Reshaping a small helical binder for a Micromonospora carrier domain

The starting design is a 75-residue minibinder, an N-terminal loop followed by two helices. It lies against a helix and neighbouring loop of its target, a carrier domain-containing protein from Micromonospora. All structures and binding outcomes here are computed, with no measured affinities behind them.

Target sequence: MMNETSYAPSSLAEEDVPSTTTERIIAEVWAEVLNLDEVGRHDNFFDLGGHSVLATQAVARLCVALGRHLPERALFDWPTVATLASALPDYPAAEQDVRIRRR

Starting binder: SNSAFAGLSEEEKRRARRVLRLWIRDDIEDIREDREELREAEREGDEEERREIIREIRWLAEMIEAAIDLLKELA

Backbone model:
């Protein structure tokens, strides 16, 4: 019997697969910034090899992709895909010229 | 290994530069405010507050440098 499963389109457990459009966008941006094949919804950006410079890149890219004005510190407050996605409604649209602080 | 911005249109790059410039503006203003708070903490002899404020100023400076480096990448 031939094995057709030598290729894994995703190695994430079902519960770790990004579950919303917002989560998928975040995971894709993080994967690109971190040079990974995939990112799960509960993965912590900094545990995956992220650091301040990469976090700045990721948040800037996400502001564009999601149309939101995220604070520069967003990934320090919300370091997983799921938690960042849940926090997004609290941030204004990217077209606003406002100062954003989480305190 | 590629730039985090490589897949963006010129308009999307322009928006990214705007975000980075706004963060830099805000970080510089935060440093100015922190310097005023630092003077107060030093006057009051609040050593714990002083150290916390200095740590924040250093962190803000690092973030400004990162944002400037990203602006250079987008140039």
């Amino acid at each position: 019997m031939m094995n057709e499963t030598s290729y894994a389109p995703s190695s994430l457990a079902e519960e770790d697969v990004p579950s919303t459009t917002t989560e998928r966008i975040i995971a894709e941006v993080w994967a690109e910034v971190l040079n990974l094949d995939e990112v799960g919804r509960h993965d912590n950006f900094f545990d995956l090899g992220g650091h301040s410079v990469l976090a700045t890149q990721a948040v800037a890219r996400l502001c564009v992709a999601l149309g939101r004005h995220l604070p520069e510190r967003a990934l320090f407050d919300w370091p997983t895909v799921a938690t960042l996605a849940s926090a997004l409604p609290d941030y204004p649209a990217a077209e606003q010229d406002v100062r954003i602080r989480r305190r | 290994s590629n730039s985090a911005f490589a897949g963006l249109s010129e308009e999307e790059k322009r928006r990214a530069r705007r975000v980075l410039r706004l963060w830099i503006r805000d970080d510089i203003e935060d440093i100015r405010e922190d310097r005023e708070e630092l003077r107060e903490a030093e006057r009051e002899g609040d050593e714990e507050e002083r150290r916390e404020i200095i740590r924040e100023i250093r962190w803000l400076a690092e973030m400004i440098e990162a944002a400037i480096d990203l602006l250079k990448e987008l140039a």

In the binder's loop, A4 and F5 meet target Q57, A60 and R61. Its first helix sets E12 against target V64, V19 against target C63, and W23 among target T56, V59, A60, P71 and E72. From its second helix, W59, M63, A66 and L70 cover target S52, V53, T56, Q57, E72, R73 and F76. Binder D30 and E33 form salt bridges with target R101, as binder E56 does with target R73.

Each design mutates the incumbent, the best binder so far, and is compared with it. All mutations are in the binder.

Does F5->D/V19->Y cost us any predicted binding to the target?

Prediction: Yes, a great deal is lost. In the incumbent, the F5 ring rests against target A60 and R61, and V19 meets target C63. The variant cannot be placed reliably, so its contacts are unknown. Aspartate removes a broad nonpolar surface, and tyrosine may crowd a spot that valine fits, but their effects cannot be separated. The starting design stays.

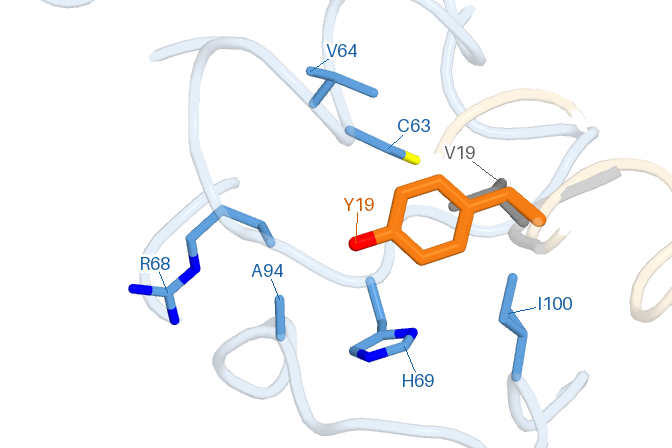
V19->Y near target C63, V64, R68 and H69, with the old side chain gray, the new one orange and target residues blue. Throughout, dashed lines are the polar contacts of just the one model drawn; only those that persist from model to model count as bonds in the text.

Does W23->L disrupt the binder's modelled association with the target?

Prediction: No, association is about the same. Leucine keeps the contacts with target V59, P71 and E72, but gives up T56, A60 and the hydrogen bond to the backbone of target L70. Elsewhere, binder M63 gains target F76, while binder D26 and W59 lose target R99 and R73, respectively. Nonpolar filling at position 23 seems to matter more than the hydrogen bond. W23 is retained.

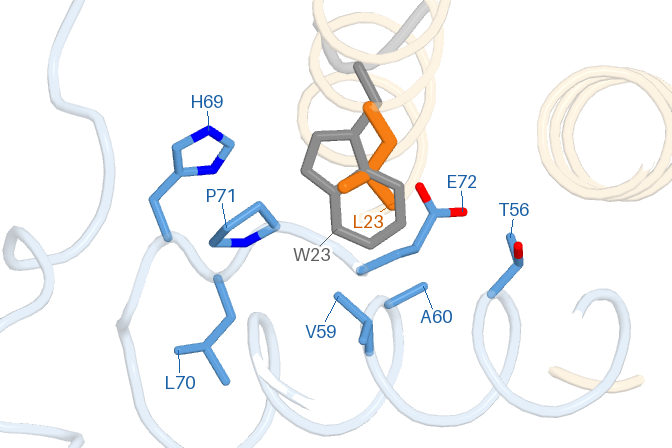
W23->L among target T56, V59, A60, L70, P71 and E72.

After S1->D, does predicted binding go down?

Prediction: No, it stays about level. Serine at the tip of the binder's loop only grazes target N35, and aspartate finds no lasting partner. A chain end this loosely engaged probably has little to gain or lose from a charge. The mutation is not kept.

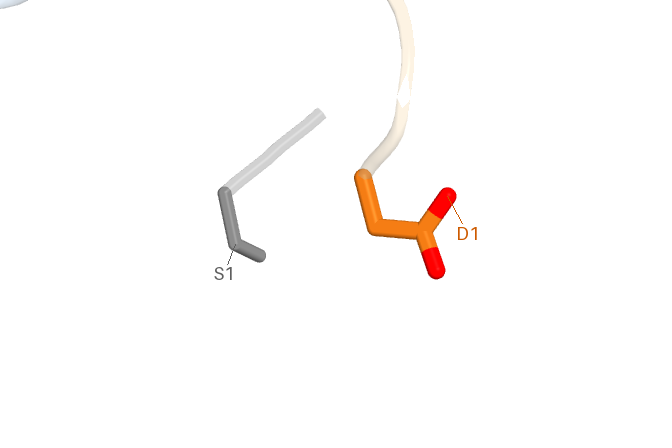
S1->D, with the old binder overlaid on the new pose and no target residue near enough to draw.

Does A67->L weaken or strengthen the modelled association?

Prediction: It weakens it. A67, on the second helix, lightly brushes target T56 and E72, and with leucine there is no dependable model of the complex. A light contact need not mean a cavity waiting to be filled; the small alanine may be what lets this helix lie close. A67 stays.

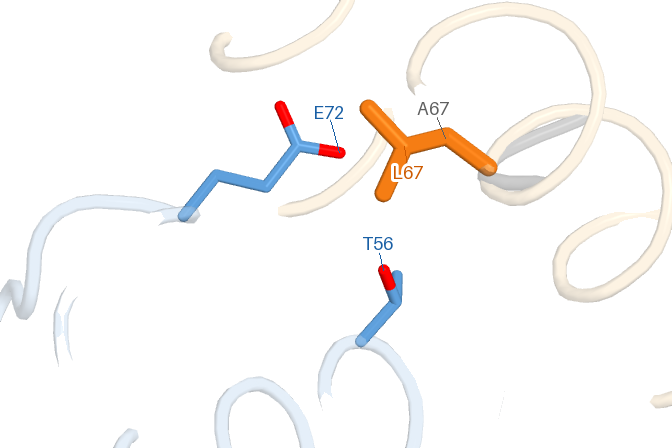
A67->L beside target T56 and E72, with the variant overlaid on the earlier design's pose.

True or false: the W59->E variant and the incumbent are predicted to bind about equally?

Prediction: False; the variant binds better. Tryptophan on the second helix leans against target R73 and F76. Glutamate instead forms a salt bridge with R73 and nestles against target S52, with a hydrogen bond to it. Binder L8 also picks up target V64, while binder A4 loses its packing against target Q57. An acid plausibly suits this polar, positively charged spot better than a large ring. This design becomes the incumbent.

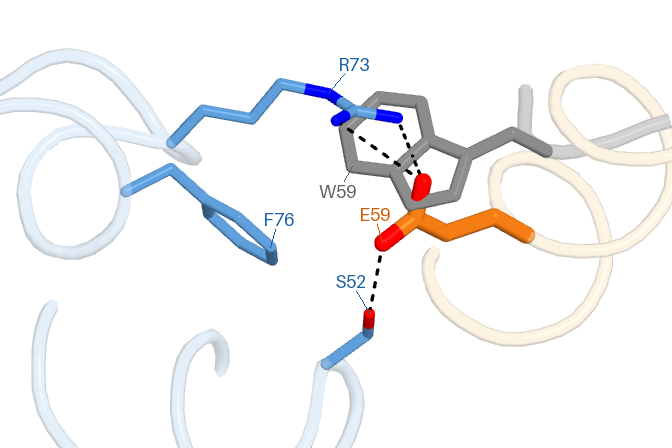
W59->E with target S52, R73 and F76.

Does W23->H come at a cost in predicted binding?

Prediction: Yes, binding is lost. Histidine preserves the hydrogen bond to the target L70 backbone and the contact with target E72, but lets go of target T56, V59, A60 and P71. New contacts from binder A4, L20 and M63 do not make up the difference. Since leucine is tolerated without that hydrogen bond, the likely problem is a smaller, polar ring in a largely nonpolar pocket. W23 stays.

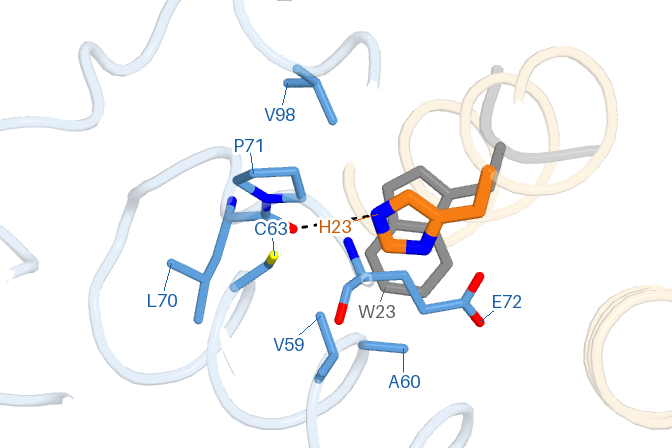
W23->H among target V59, A60, L70, P71 and E72.

Does F5->E/E59->Y disrupt the modelled association?

Prediction: Yes, severely. The pair removes both the ring lying on target A60 and R61 and the acid that engages target S52 and R73, and no trustworthy pose emerges. Either change could be responsible, though this is again a design in which an acid replaces F5, and having an arginine nearby does not rescue it. The incumbent stands.

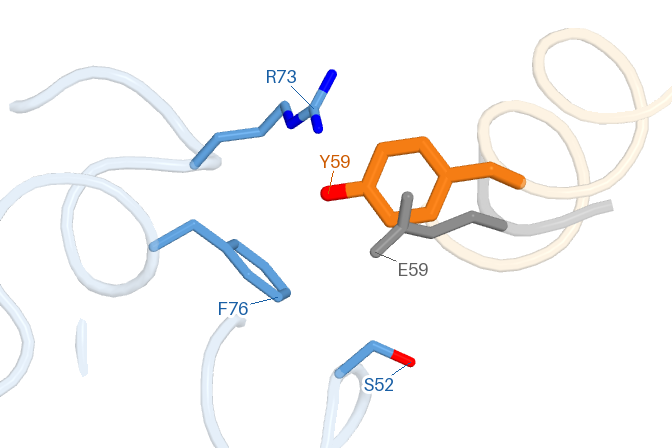
E59->Y with target S52, R73 and F76.

With A66->I, does predicted binding drop?

Prediction: No, it goes up instead. Alanine on the second helix touches target V53 and T56; isoleucine keeps both and extends to target S52. Binder A4 regains target Q57 and binder L22 meets target H69, while binder L8 slips off target V64. The branched nonpolar side chain probably fills space that alanine leaves open, something its neighbour at 67 seems to lack. I66 is carried forward.

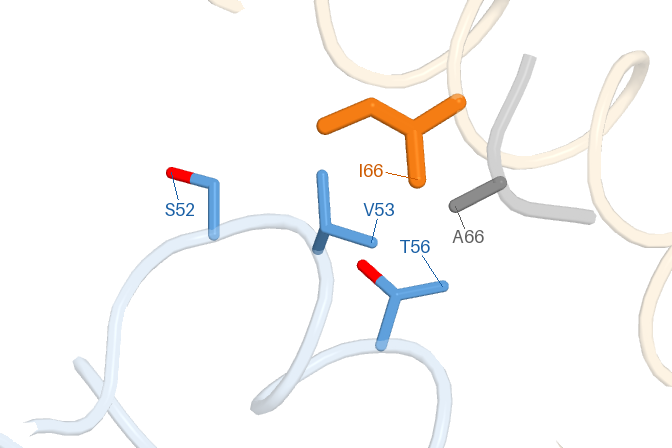
A66->I against target S52, V53 and T56.

Does V19->I weaken or strengthen the modelled association?

Prediction: It does neither to any clear degree. Both side chains sit against target C63 from the first helix. Isoleucine adds a carbon to the same branched, nonpolar chemistry and reaches no new partner here, which fits the level result. The incumbent keeps V19.

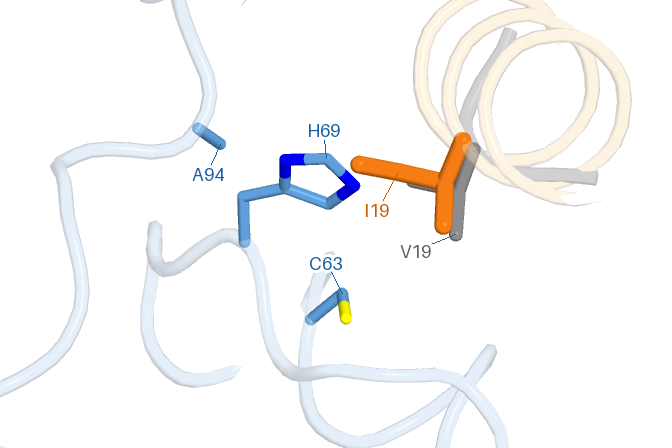
V19->I near target C63, H69 and A94.

Is it true or false that A6->P/D34->L leaves predicted binding about equal to the incumbent's?

Prediction: False; the variant binds better. Neither original residue has a stable target contact. Proline just brushes target R61, and leucine at 34, on the first helix, stays clear of the target, so the contacts do little to explain the gain. Proline may stiffen the loop next to F5, and leucine favors a helix more than aspartate does, but neither is tested alone. Both enter the incumbent.

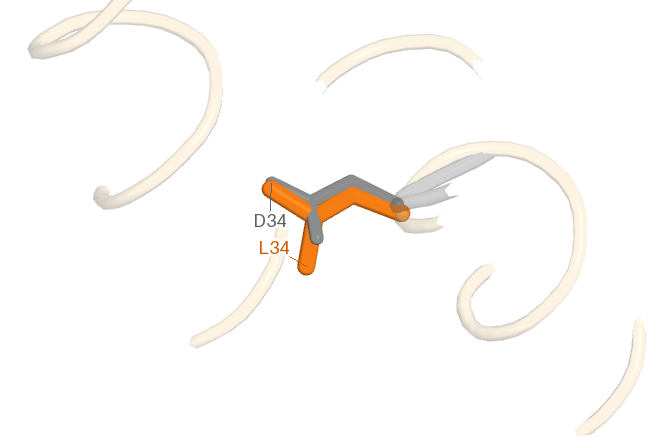
D34->L, with the old binder overlaid on the new pose and no target residue close enough to show.

Does L8->Y/V19->I cost us any predicted binding?

Prediction: No, it gains binding. L8 has no consistent partner in the incumbent, whereas tyrosine reaches from the loop to lie against target V64. Isoleucine at 19 keeps target C63 and now also meets target H69. V19->I alone made little difference earlier, which points toward the tyrosine, but the background has changed and both residues add contact, so the credit remains with the pair. Both are carried forward.

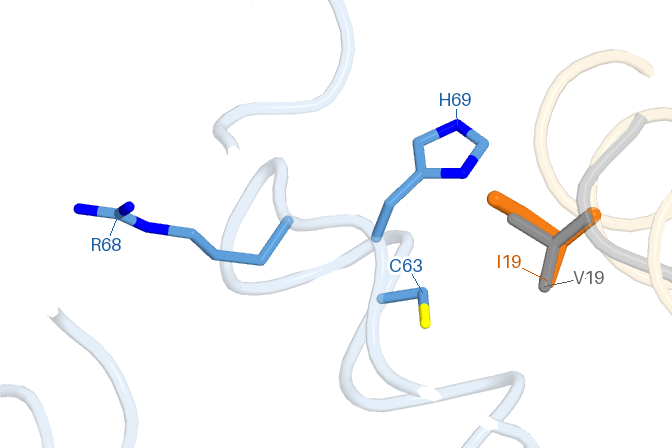
V19->I near target C63, R68 and H69.

Is the modelled association disrupted by W23->H/E59->F?

Prediction: Yes, badly. Histidine again holds only target E72 and the L70 backbone, abandoning the nonpolar part of the pocket. E59, by now only lightly touching target R73, gives way to a phenylalanine resting on target F76. Binder R18 adds a hydrogen bond to the backbone of target A94. Because W23->H is already unfavorable alone, the share due to phenylalanine is uncertain. Neither is kept.

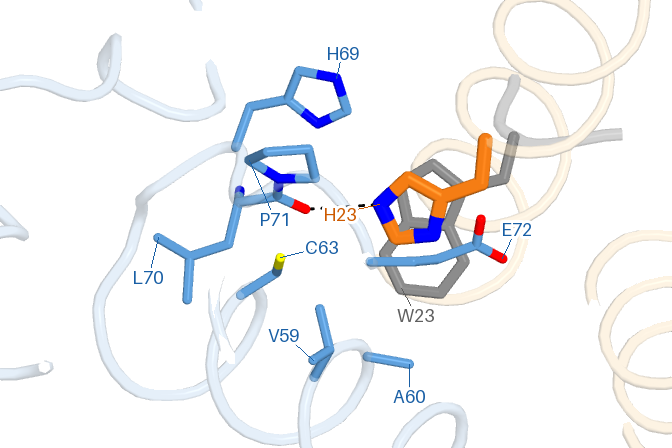
W23->H beside target V59, A60, H69, L70, P71 and E72.

After F5->M, does predicted binding fall?

Prediction: Yes, it falls sharply. The contact of F5 with target A60 and R61 gives way to a complex with no convincing pose. This design isolates position 5, and even a nonpolar replacement of similar size does not serve. The likely need is a flat, rigid ring that can cover an alanine and lie along an arginine side chain, which would also fit the results with aspartate and glutamate. F5 stays.

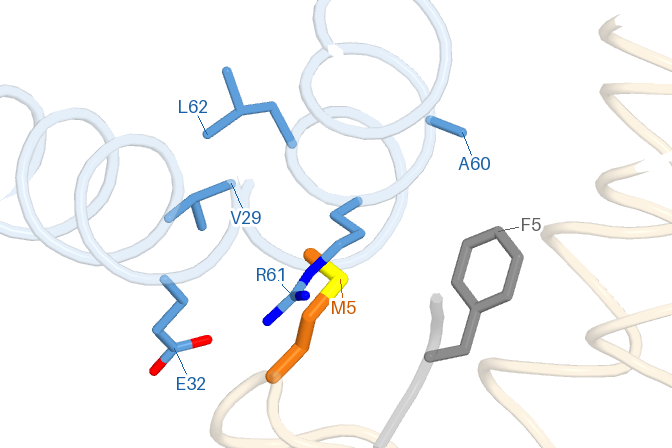
F5->M near target A60, R61 and L62, with the variant overlaid on the earlier design's pose.

Does D27->Y/E59->F weaken or strengthen the modelled association?

Prediction: It weakens it greatly. D27, on the first helix, sits close to the like charge of target E72; tyrosine removes that pairing and both touches E72 and hydrogen-bonds to it. Phenylalanine at 59 again trades a slight contact with target R73 for one with target F76. These contacts look favorable and do not explain the loss. Giving up the acid at 59 is a suspect, but this pair cannot settle it. The incumbent is unchanged.

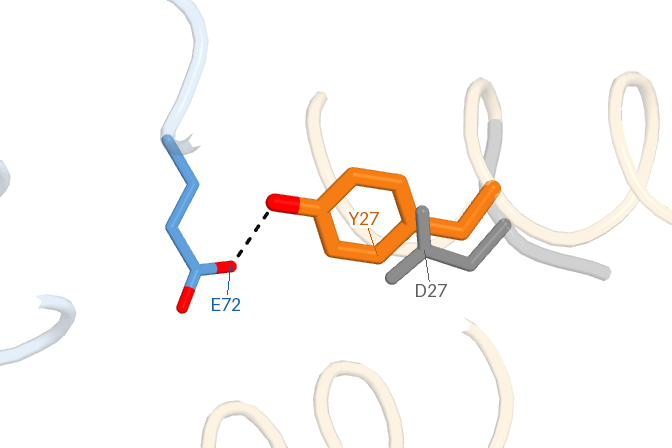
D27->Y beside target E72.

True or false: W23->H, made alone on the present incumbent, leaves predicted binding about equal?

Prediction: False; the variant binds far worse. Tryptophan spans target T56, V59, A60, P71 and E72 and bonds to the target L70 backbone, while the histidine variant settles into no reliable arrangement. The gains made elsewhere apparently cannot stand in for filling this pocket. W23 remains.

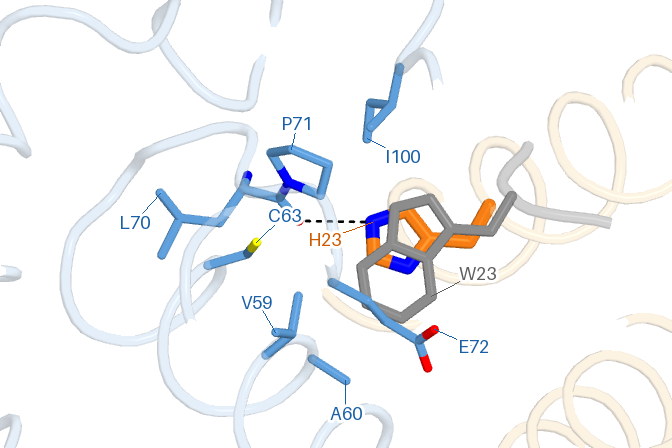
W23->H among target V59, A60, C63, L70, P71 and E72.

Do we pay for W23->H/E56->D in predicted binding?

Prediction: Yes, heavily. E56, on the second helix, no longer holds target R73 in the incumbent, and aspartate shortens it while keeping the charge. With the W23 contacts also removed, the pose is too uncertain to interpret. Histidine alone produces a similar loss, so all we learn about aspartate is that it offers no rescue. Both are discarded.

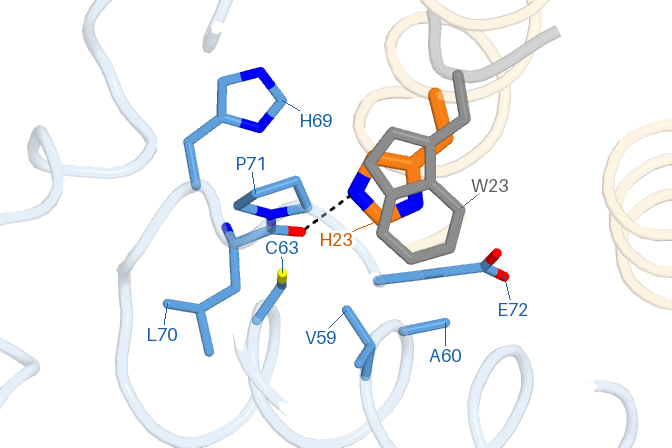
W23->H near target V59, A60, C63, H69, P71 and E72.

Does A67->H disrupt the modelled association?

Prediction: Yes, association is strongly disrupted. Alanine has no persistent target contact in the incumbent, while histidine presses against target E72 and hydrogen-bonds to it. The added contacts do not account for the decline. Taken with the leucine result, it suggests that bulk at 67, polar or not, disturbs how the helices seat. A67 is retained.

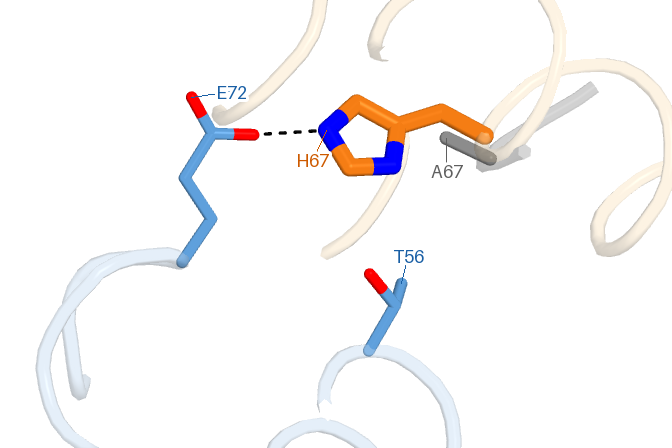
A67->H with target T56 and E72.

After L22->N, does predicted binding go down?

Prediction: No, it stays roughly level. Leucine on the first helix lies against target H69, whereas asparagine hydrogen-bonds to target D97, and binder I19 loses H69 as well. The polar contact may offset the lost packing, or H69 may simply contribute little. L22 stays.

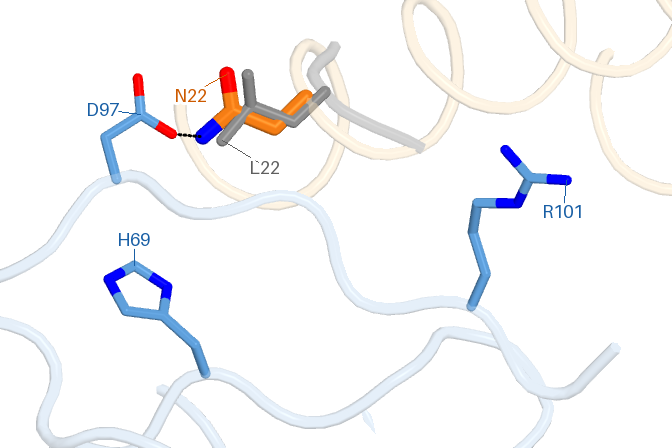
L22->N near target H69, D97 and R101.

The best design overall is the incumbent that carries A6->P/L8->Y/V19->I/D34->L/W59->E/A66->I. It is predicted to bind far better than the start, with a confidently modelled interface.

Final binder: SNSAFPGYSEEEKRRARRILRLWIRDDIEDIRELREELREAEREGDEEERREIIREIRELAEMIEIAIDLLKELA

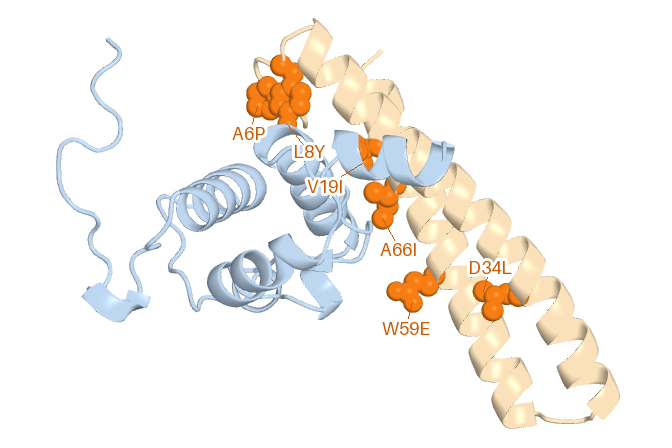
The final complex, with the target pale blue, the binder pale orange and the side chains that differ from the start as orange spheres.

The predictions favor shaped, mostly nonpolar coverage of the target helix from S52 to V64 and the loop after it. Binder position 5 wants phenylalanine against target A60 and R61. Position 23 wants a large hydrophobic residue by target V59 and P71: tryptophan, or leucine, which does about as well in the starting design. Isoleucine at 66 suits target S52, V53 and T56, with binder M63 and L70 covering neighbouring surface. Tyrosine at 8 and isoleucine at 19, over target V64 and C63, are favored as a pair, as are proline at 6 and leucine at 34. Glutamate is preferred to tryptophan at 59, near target R73, although its salt bridge does not persist in the final model.

Positions 1 and 22 tolerate the polar changes tried. The predictions argue against replacing F5, putting histidine at 23 or enlarging A67, and, less directly, against returning an aromatic ring to 59. A new hydrogen bond to target E72 is not enough by itself to improve predicted binding.